# Fitting a nanobody to 2-iminobutanoate/2-iminopropanoate deaminase

How can one binder cover a surface that mixes charged groups, aromatic rings and the exposed backbone of glycines? This site on 2-iminobutanoate/2-iminopropanoate deaminase spreads all three across helices, strands and loops, and the binder here is a nanobody. Every structure and outcome below is computed, and none is measured.

Target sequence: MRVLQPAEWSKPRGFSHGVAFDGPGKWIVLAGQTGGENGEYQPDMAAQVGTALKRIVKLLGEAGAGPEHIVRLTWYLTSRSEYEAAGGGIGAAWKETLGRNFPPSTLLYIDGLVDQRAKVEIEVTAFVPGA

Starting nanobody: QVQLVETGGGLVQAGGSLRLSCVASGGTDRIYAMGWFRQAPGKERDFVAGISWSDGSAYYQDSVKGRFTISRDNAKNTVYLQMNSLKPEDTAVYYCKADLLQNGRISYELGVWGRGTLVTVSS

This is the structural model for those sequences.
Amino acid sequence: MRVLQPAEWSKPRGFSHGVAFDGPGKWIVLAGQTGGENGEYQPDMAAQVGTALKRIVKLLGEAGAGPEHIVRLTWYLTSRSEYEAAGGGIGAAWKETLGRNFPPSTLLYIDGLVDQRAKVEIEVTAFVPGA
Amino acid sequence: QVQLVETGGGLVQAGGSLRLSCVASGGTDRIYAMGWFRQAPGKERDFVAGISWSDGSAYYQDSVKGRFTISRDNAKNTVYLQMNSLKPEDTAVYYCKADLLQNGRISYELGVWGRGTLVTVSS
């Protein structure tokens, strides 16, 4: 895996501009994960982020992959102000699940998610280099 | 460079109140959110409360909901933490943090911290 960083660009913190792969491997494409579990949603956005990330790590584990294999992450969020305010809680949830893995990512605020209680949906693609 | 100065810490009896202030200066147009963290002796720094700079929406850790209120004054580049019904477990150094934009994104690993202000709650 090669991290893409133009020398003249400032180094990103908390994400990567891109990654590139040469050679064979296993692509893992996950459906978006909301913060729902067993038909329940925690009321705050940071808790929902934690649940969504834990579900993603579990799905990666089913494919023999971990957080270090994530190559693309997209956030769909229903509220700018909730995301801005919850930074410390979201950061804690990230550390607990993805650790210091900061894949290339996109973050969007949207009008809503399918379940009206959902405040976040996270979509992941991963790649495991192999033989 | 954004710089943060906290004030308002001190010694207070359990059940009492304190108001912390954090004044931001330098480059403040990049601030999108501010918040408070605390660090008790021997523990990691924990999130307490955050506030959106755009509309003043607030978020609180569960242990302080209903007791603490974060607010802001954008004209003064200041965030406040009103702490009521204080408990001995609230004893910590309280740090202000400003979250900054980078490439149109919020990075929770990127931010500016104040030096902290000590809050001691005696029983």
């Amino acid at each position: 895996m090669r991290v893409l960083q133009p020398a003249e660009w400032s180094k990103p913190r908390g994400f990567s501009h891109g990654v590139a792969f040469d050679g064979p491997g296993k692509w893992i494409v996950l459906a978006g994960q909301t913060g729902g579990e067993n038909g329940e949603y925690q009321p705050d956005m940071a808790a929902q982020v934690g649940t969504a990330l834990k579900r993603i790590v579990k799905l990666l584990g089913e494919a023999g992959a971990g957080p270090e294999h994530i190559v693309r992450l997209t956030w769909y969020l229903t509220s700018r102000s909730e995301y801005e305010a919850a930074g410390g809680g979201i950061g804690a949830a990230w550390k607990e699940t993805l650790g210091r893995n900061f894949p290339p990512s996109t973050l969007l605020y949207i009008d809503g998610l399918v379940d009206q209680r959902a405040k976040v949906e996270i979509e992941v693609t991963a790649f495991v280099p192999g033989a | 460079q954004v710089q943060l100065v906290e004030t308002g810490g001190g010694l207070v009896q359990a059940g009492g109140s304190l108001r912390l202030s954090c004044v931001a200066s330098g480059g403040t147009d990049r601030i999108y959110a501010m918040g408070w963290f605390r660090q008790a002796p021997g523990k990691e720094r924990d999130f307490v409360a955050g506030i959106s700079w755009s509309d003043g929406s607030a978020y609180y850790q569960d242990s302080v909901k209903g007791r603490f209120t974060i607010s802001r004054d954008n004209a003064k580049n200041t965030v406040y933490l009103q702490m009521n019904s204080l408990k001995p477990e609230d004893t910590a150094v309280y740090y202000c943090k400003a979250d900054l934009l980078q490439n149109g994104r919020i990075s929770y690993e990127l931010g500016v911290w104040g030096r902290g202000t000590l809050v001691t709650v005696s029983s």

Residues are numbered sequentially along each chain, not by an antibody scheme. All mutations are in the binder. Each candidate is made from and compared with the template, the best design so far, which is initially the starting nanobody.

## The binding loops and the helical face

Problem. Binder Q102, in CDR3, rests on target P12 and hydrogen-bonds to the backbone of K11 and R13. What does Q102→S do to binding?

Solution. Predicted binding is essentially unchanged, and the template stays. Serine keeps no steady contact, so the glutamine's bonds appear dispensable, perhaps because water can replace them.

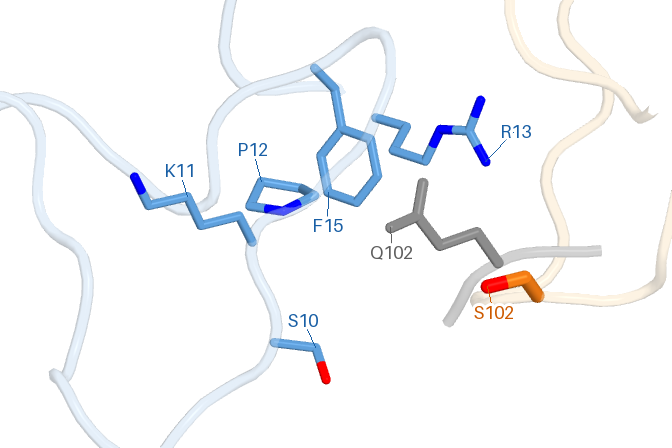
Q102→S beside target K11, P12 and R13, with the old side chain gray, the new one orange and target residues blue. Only one of the repeated predictions is pictured each time, with dashes for its possible hydrogen bonds; the description keeps to bonds found in a majority of the models.

Problem. Binder A33, in CDR1, lies against target E84, while D99, in CDR3, has no lasting target contact. Does A33→G + D99→E reduce binding?

Solution. Yes, predicted binding falls, and no reliable bound arrangement emerges. Losing a methyl group may loosen the fit, or the longer acid may disturb CDR3; the two cannot be separated.

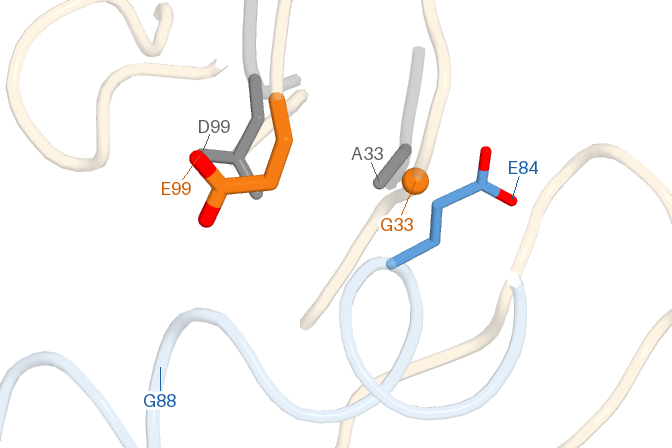
A33→G + D99→E near target E84 and G88.

Problem. Binder S54, in CDR2, hydrogen-bonds to target E84, and E109, in CDR3, lies against target G14 and F102. How does S54→W + E109→D change affinity?

Solution. It probably lowers it greatly, and the binder's placement becomes uncertain. Tryptophan may crowd E84, or aspartate may be too short to pack as glutamate does.

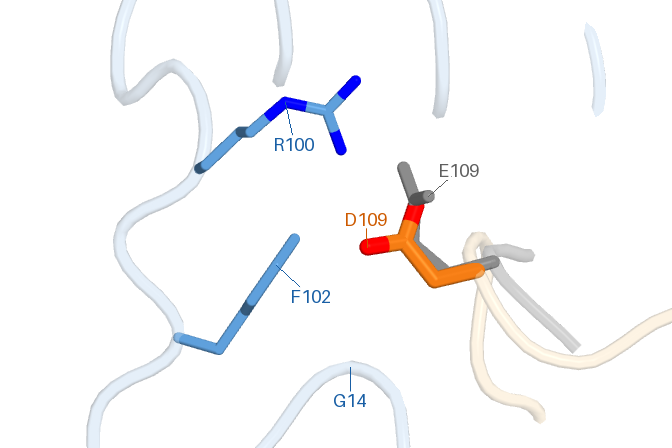
E109→D near target G14, R100 and F102.

Problem. In CDR3, binder Y108 packs against target Y83, and L110 against target R13. Is binding better after Y108→F + L110→N?

Solution. Better, yes, by prediction, and this candidate becomes the template. F108 settles against target I90, G91 and W94, while N110 still meets R13. Shedding the hydroxyl plausibly suits the ring to this nonpolar patch, though neither mutation is tested alone.

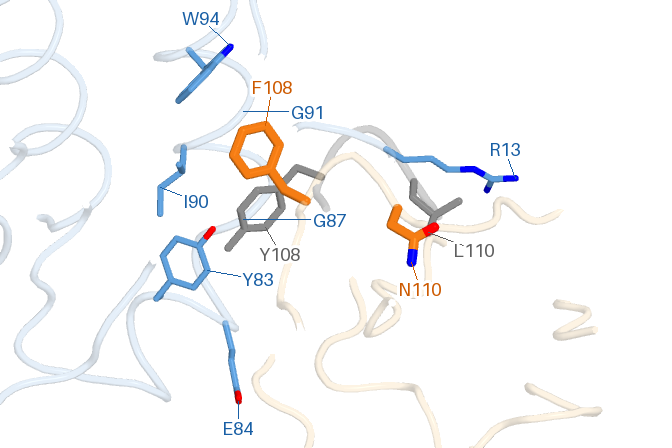
Y108→F + L110→N among target R13, Y83, I90, G91 and W94.

## CDR2 and the far end of CDR3

Problem. Binder I51, in CDR2, only grazes target A85. What consequence does I51→V have for binding?

Solution. Little or none is predicted, so the template stands. Valine grazes A85 too, suggesting that the missing carbon does little at the interface.

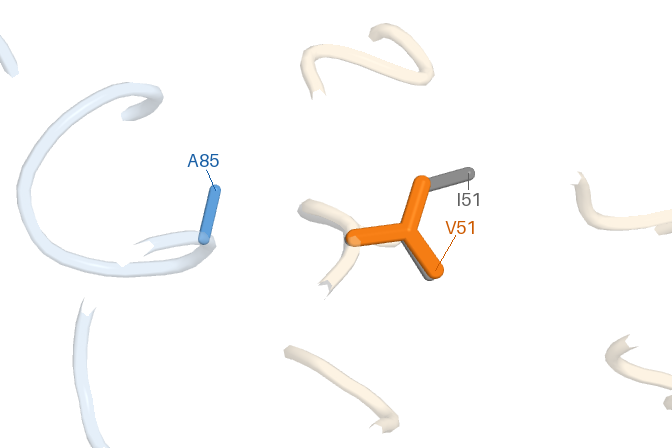
I51→V beside target A85.

Problem. Binder G111, late in CDR3, brushes target R13. Does G111→D reduce binding?

Solution. Yes, the prediction is weaker. Aspartate finds no steady partner, and its neighbours shift: binder S107, F108 and E109 gain contact with target F15, W75 and R13 respectively, while F108 leaves G91. The loop may need glycine's backbone freedom.

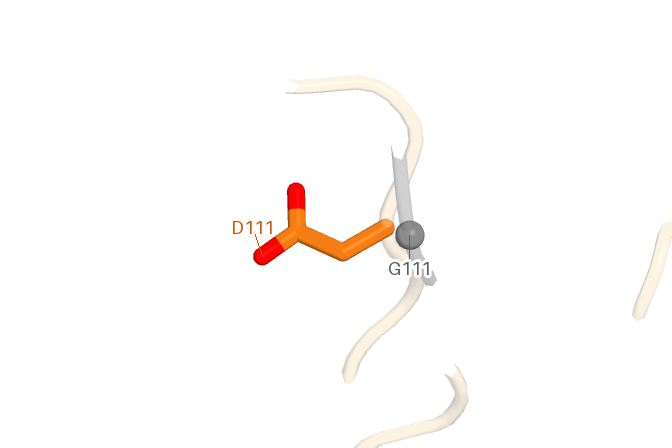
G111→D, with no target residue close enough to be drawn.

Problem. Binder I51 sits at the fringe of target A85. How does I51→L change affinity?

Solution. It probably leaves it unchanged, and isoleucine stays. Leucine makes the same glancing contact, and binder S57 loses its hydrogen bond to target S81 without evident cost. Similar aliphatic side chains seem interchangeable here.

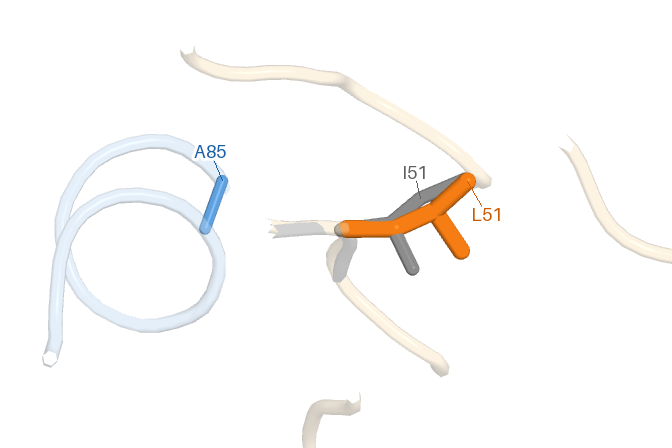
I51→L beside target A85.

Problem. Binder D55, in CDR2, hydrogen-bonds to target S81, and E109 rests on target G14 and F102. Is binding better after D55→Q + E109→R?

Solution. No, it is predicted to be worse. Q55 touches S81 without the hydrogen bond, and R109 keeps the packing but brings positive charge near target R100. Either the lost bond or repulsion could be responsible.

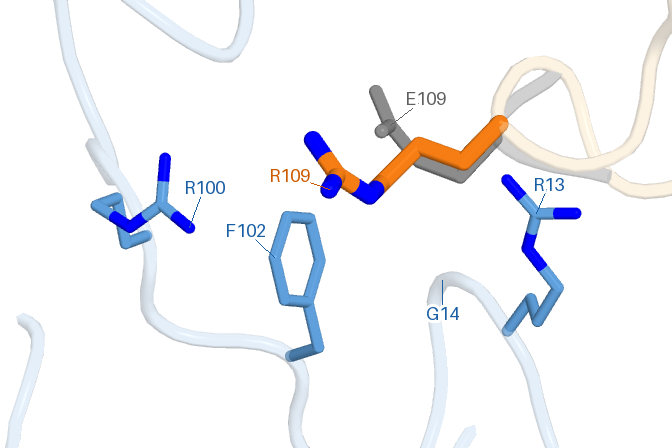
E109→R near target R13, G14, R100 and F102.

Problem. In CDR3, binder I106 packs against target Y83 and Y109, and G111 skims target R13. What does I106→P + G111→D do to binding?

Solution. Predicted binding becomes weaker. P106 meets target Y83 and L107, D111 forms a salt bridge with R13, and binder Q102 bonds to target S10. However, binder S57, F108 and E109 lose their contacts with target S81, G91 and G14 respectively. As with G111→D alone, the loop may fit less well, and a salt bridge does not rescue it.

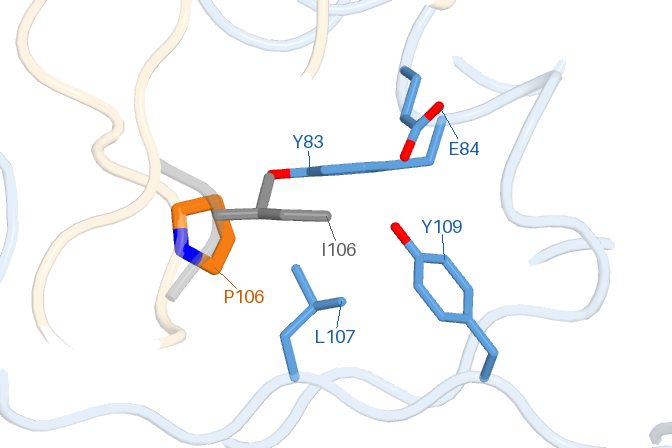
I106→P among target Y83, E84, L107 and Y109.

## Around target E84, A85 and F15

Problem. The hydroxyl of binder S54 bonds to target E84. Does S54→N reduce binding?

Solution. No, predicted binding holds, and the template is retained. Asparagine also hydrogen-bonds to E84, so either small donor seems to satisfy the carboxylate.

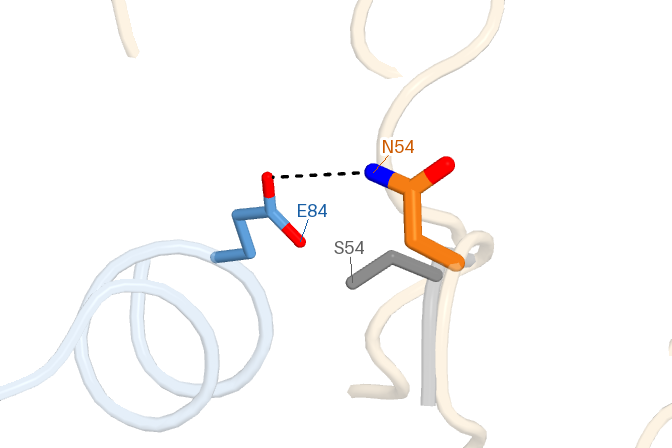
S54→N beside target E84.

Problem. Binder Y59, in CDR2, hydrogen-bonds to target D44 and packs against D44, A85 and A86. How does Y59→D change affinity?

Solution. It probably lowers it sharply, and no dependable complex is found. Aspartate lacks the ring that covers the alanines, and it would likely face D44 with a like charge instead of a donor.

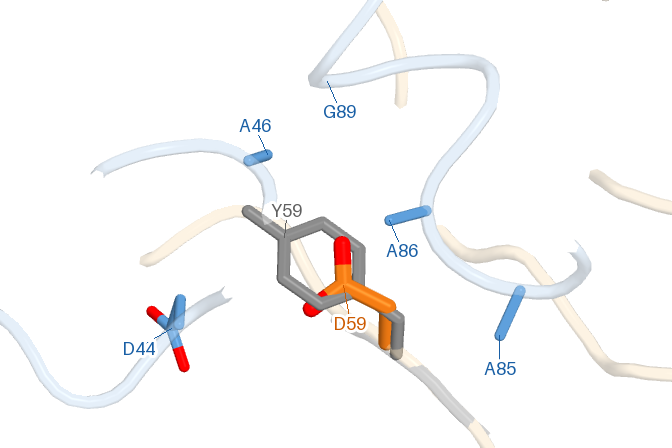
Y59→D near target D44, A46, A85 and A86.

Problem. Binder R105, in CDR3, leans on target F15 and hydrogen-bonds to target S105, including its backbone. Is binding better after R105→N?

Solution. Not better; the prediction is about the same, and arginine stays. Asparagine keeps only the F15 contact, suggesting that the hydrogen bonds add little.

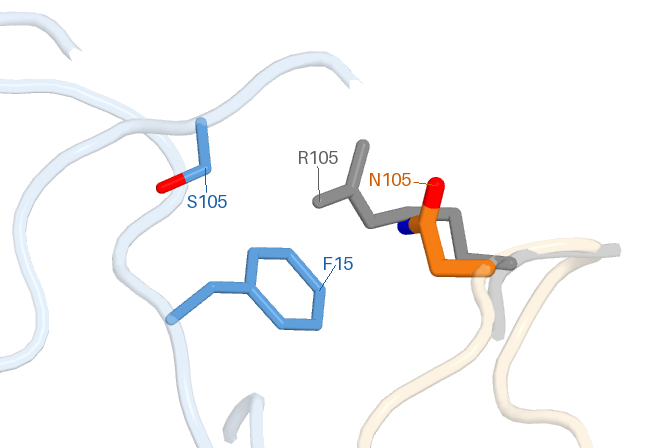
R105→N near target F15 and S105.

Problem. Binder G50, in CDR2, makes faint contact with target A85. What consequence does G50→H have for binding?

Solution. Predicted binding becomes much weaker, with no trustworthy placement of the binder. Glycine's faint contact may conceal a space too tight for a ring.

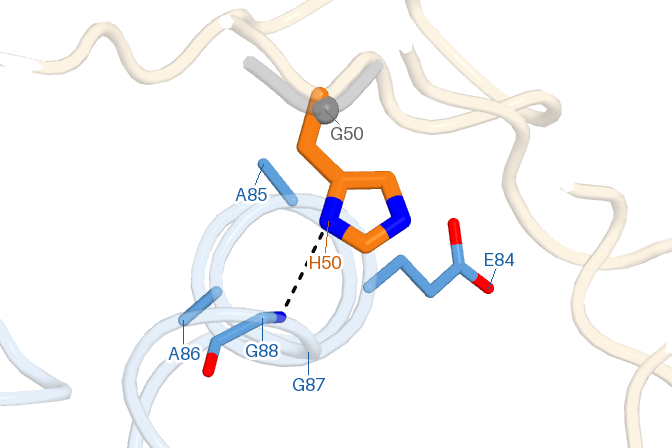
G50→H facing target residues E84 through G88.

Problem. Next door, binder I51 just reaches target A85. Does I51→W reduce binding?

Solution. Yes, in the prediction it does. Tryptophan still only grazes A85, and binder F108 gains contact with target W75, which does not explain the decline. Since valine and leucine are tolerated, the extra bulk may disturb the nanobody's own packing.

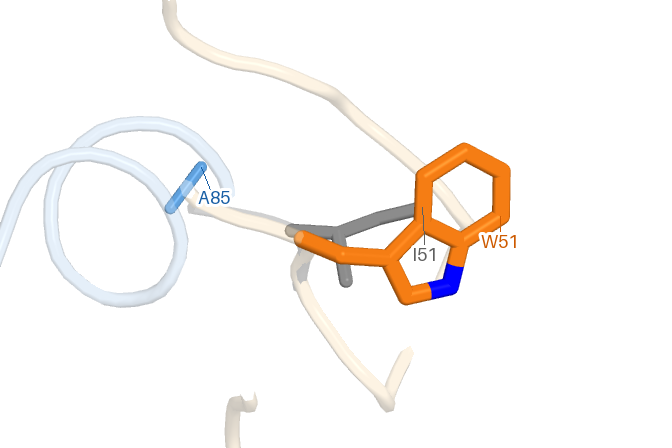
I51→W beside target A85.

Problem. Binder G50 lies at the edge of target A85. How does G50→W change affinity?

Solution. It probably lowers it drastically, again leaving the bound arrangement unresolved. Histidine and tryptophan differ in polarity but share bulk, which points to crowding against the helix.

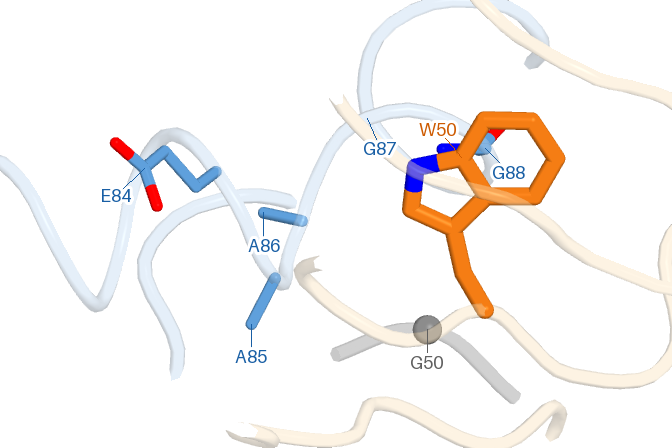
G50→W facing target residues E84 through G88.

## Beside target Y83 and E84

Problem. Binder I106 lies against target Y83 and Y109. Is binding better after I106→P alone?

Solution. Better, yes, as computed, and this becomes the template. Proline keeps only the Y83 contact, so the gain may come from its ring holding CDR3 in a suitable shape. This also implicates G111→D in the earlier pair's decline.

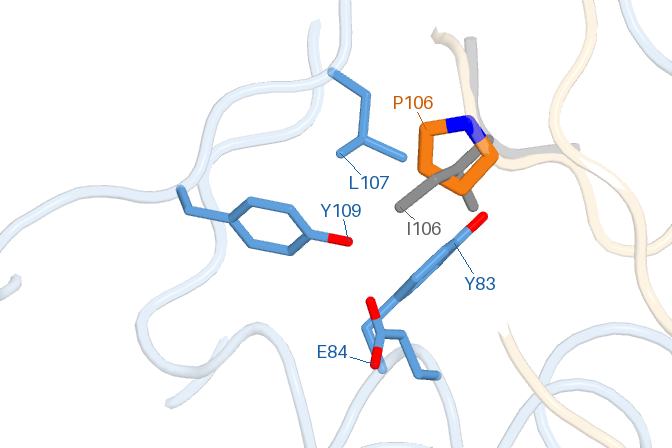
I106→P near target Y83, E84, L107 and Y109.

Problem. Binder Y32, in CDR1, packs against target E84. What does Y32→T do to binding?

Solution. Predicted binding becomes stronger, and the mutation is kept. Threonine still meets E84, while binder Q102 loses its bond to the target K11 backbone and R105 its bond to the target S105 side chain. These contacts do not explain the gain; a smaller residue may simply fit more easily.

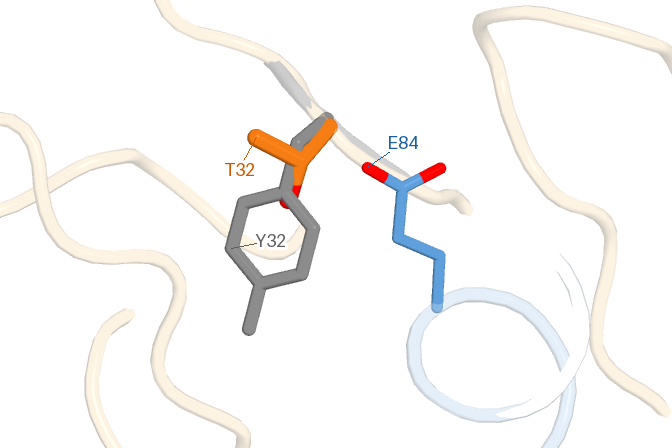
Y32→T beside target E84.

## What this target wants

The best design carries Y32→T + I106→P + Y108→F + L110→N and is predicted to bind far better than the starting nanobody, with a confidently modelled interface.

Final nanobody: QVQLVETGGGLVQAGGSLRLSCVASGGTDRITAMGWFRQAPGKERDFVAGISWSDGSAYYQDSVKGRFTISRDNAKNTVYLQMNSLKPEDTAVYYCKADLLQNGRPSFENGVWGRGTLVTVSS

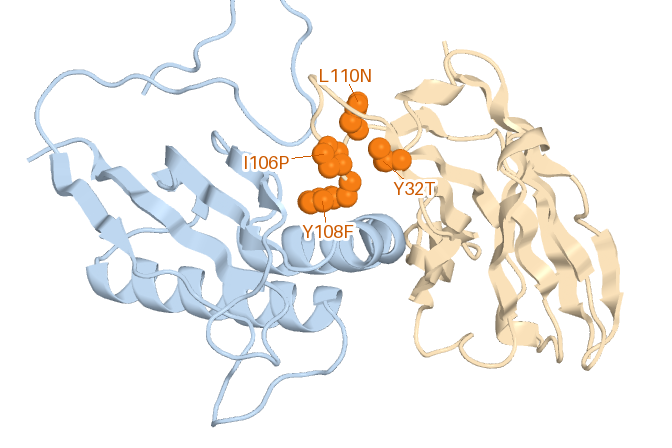
The final complex, with the target pale blue, the binder pale orange and side chains that differ from the start as orange spheres.

Along the helical face, the predictions favor a close fit. Binder T32 and A33 pack against target E84, while S52 and a small donor at 54, serine or asparagine, hydrogen-bond to it. Binder D55 bonds to target S81, and Y59 both covers target A46, A85 and A86 and bonds to D44. Binder position 50 does best as glycine, and 51 as an aliphatic residue. In the framework, binder F37 and F47 cover target G88 and binder E44 pairs with target K95, though no candidate tests these.

In CDR3, they favor proline at 106 against target Y83, and phenylalanine at 108, introduced together with N110, against target W75, G87, I90, G91 and W94. Binder E109 stays beside target G14 and F102, and glycine stays at 111. The hydrogen bonds from binder 102 and 105 appear optional.

The predictions argue against rings at binder 50, tryptophan at 51 and aspartate at 59 or 111. Less certainly, because the evidence comes from paired mutations, they also discourage bulk at binder 54 and positive charge near target R100.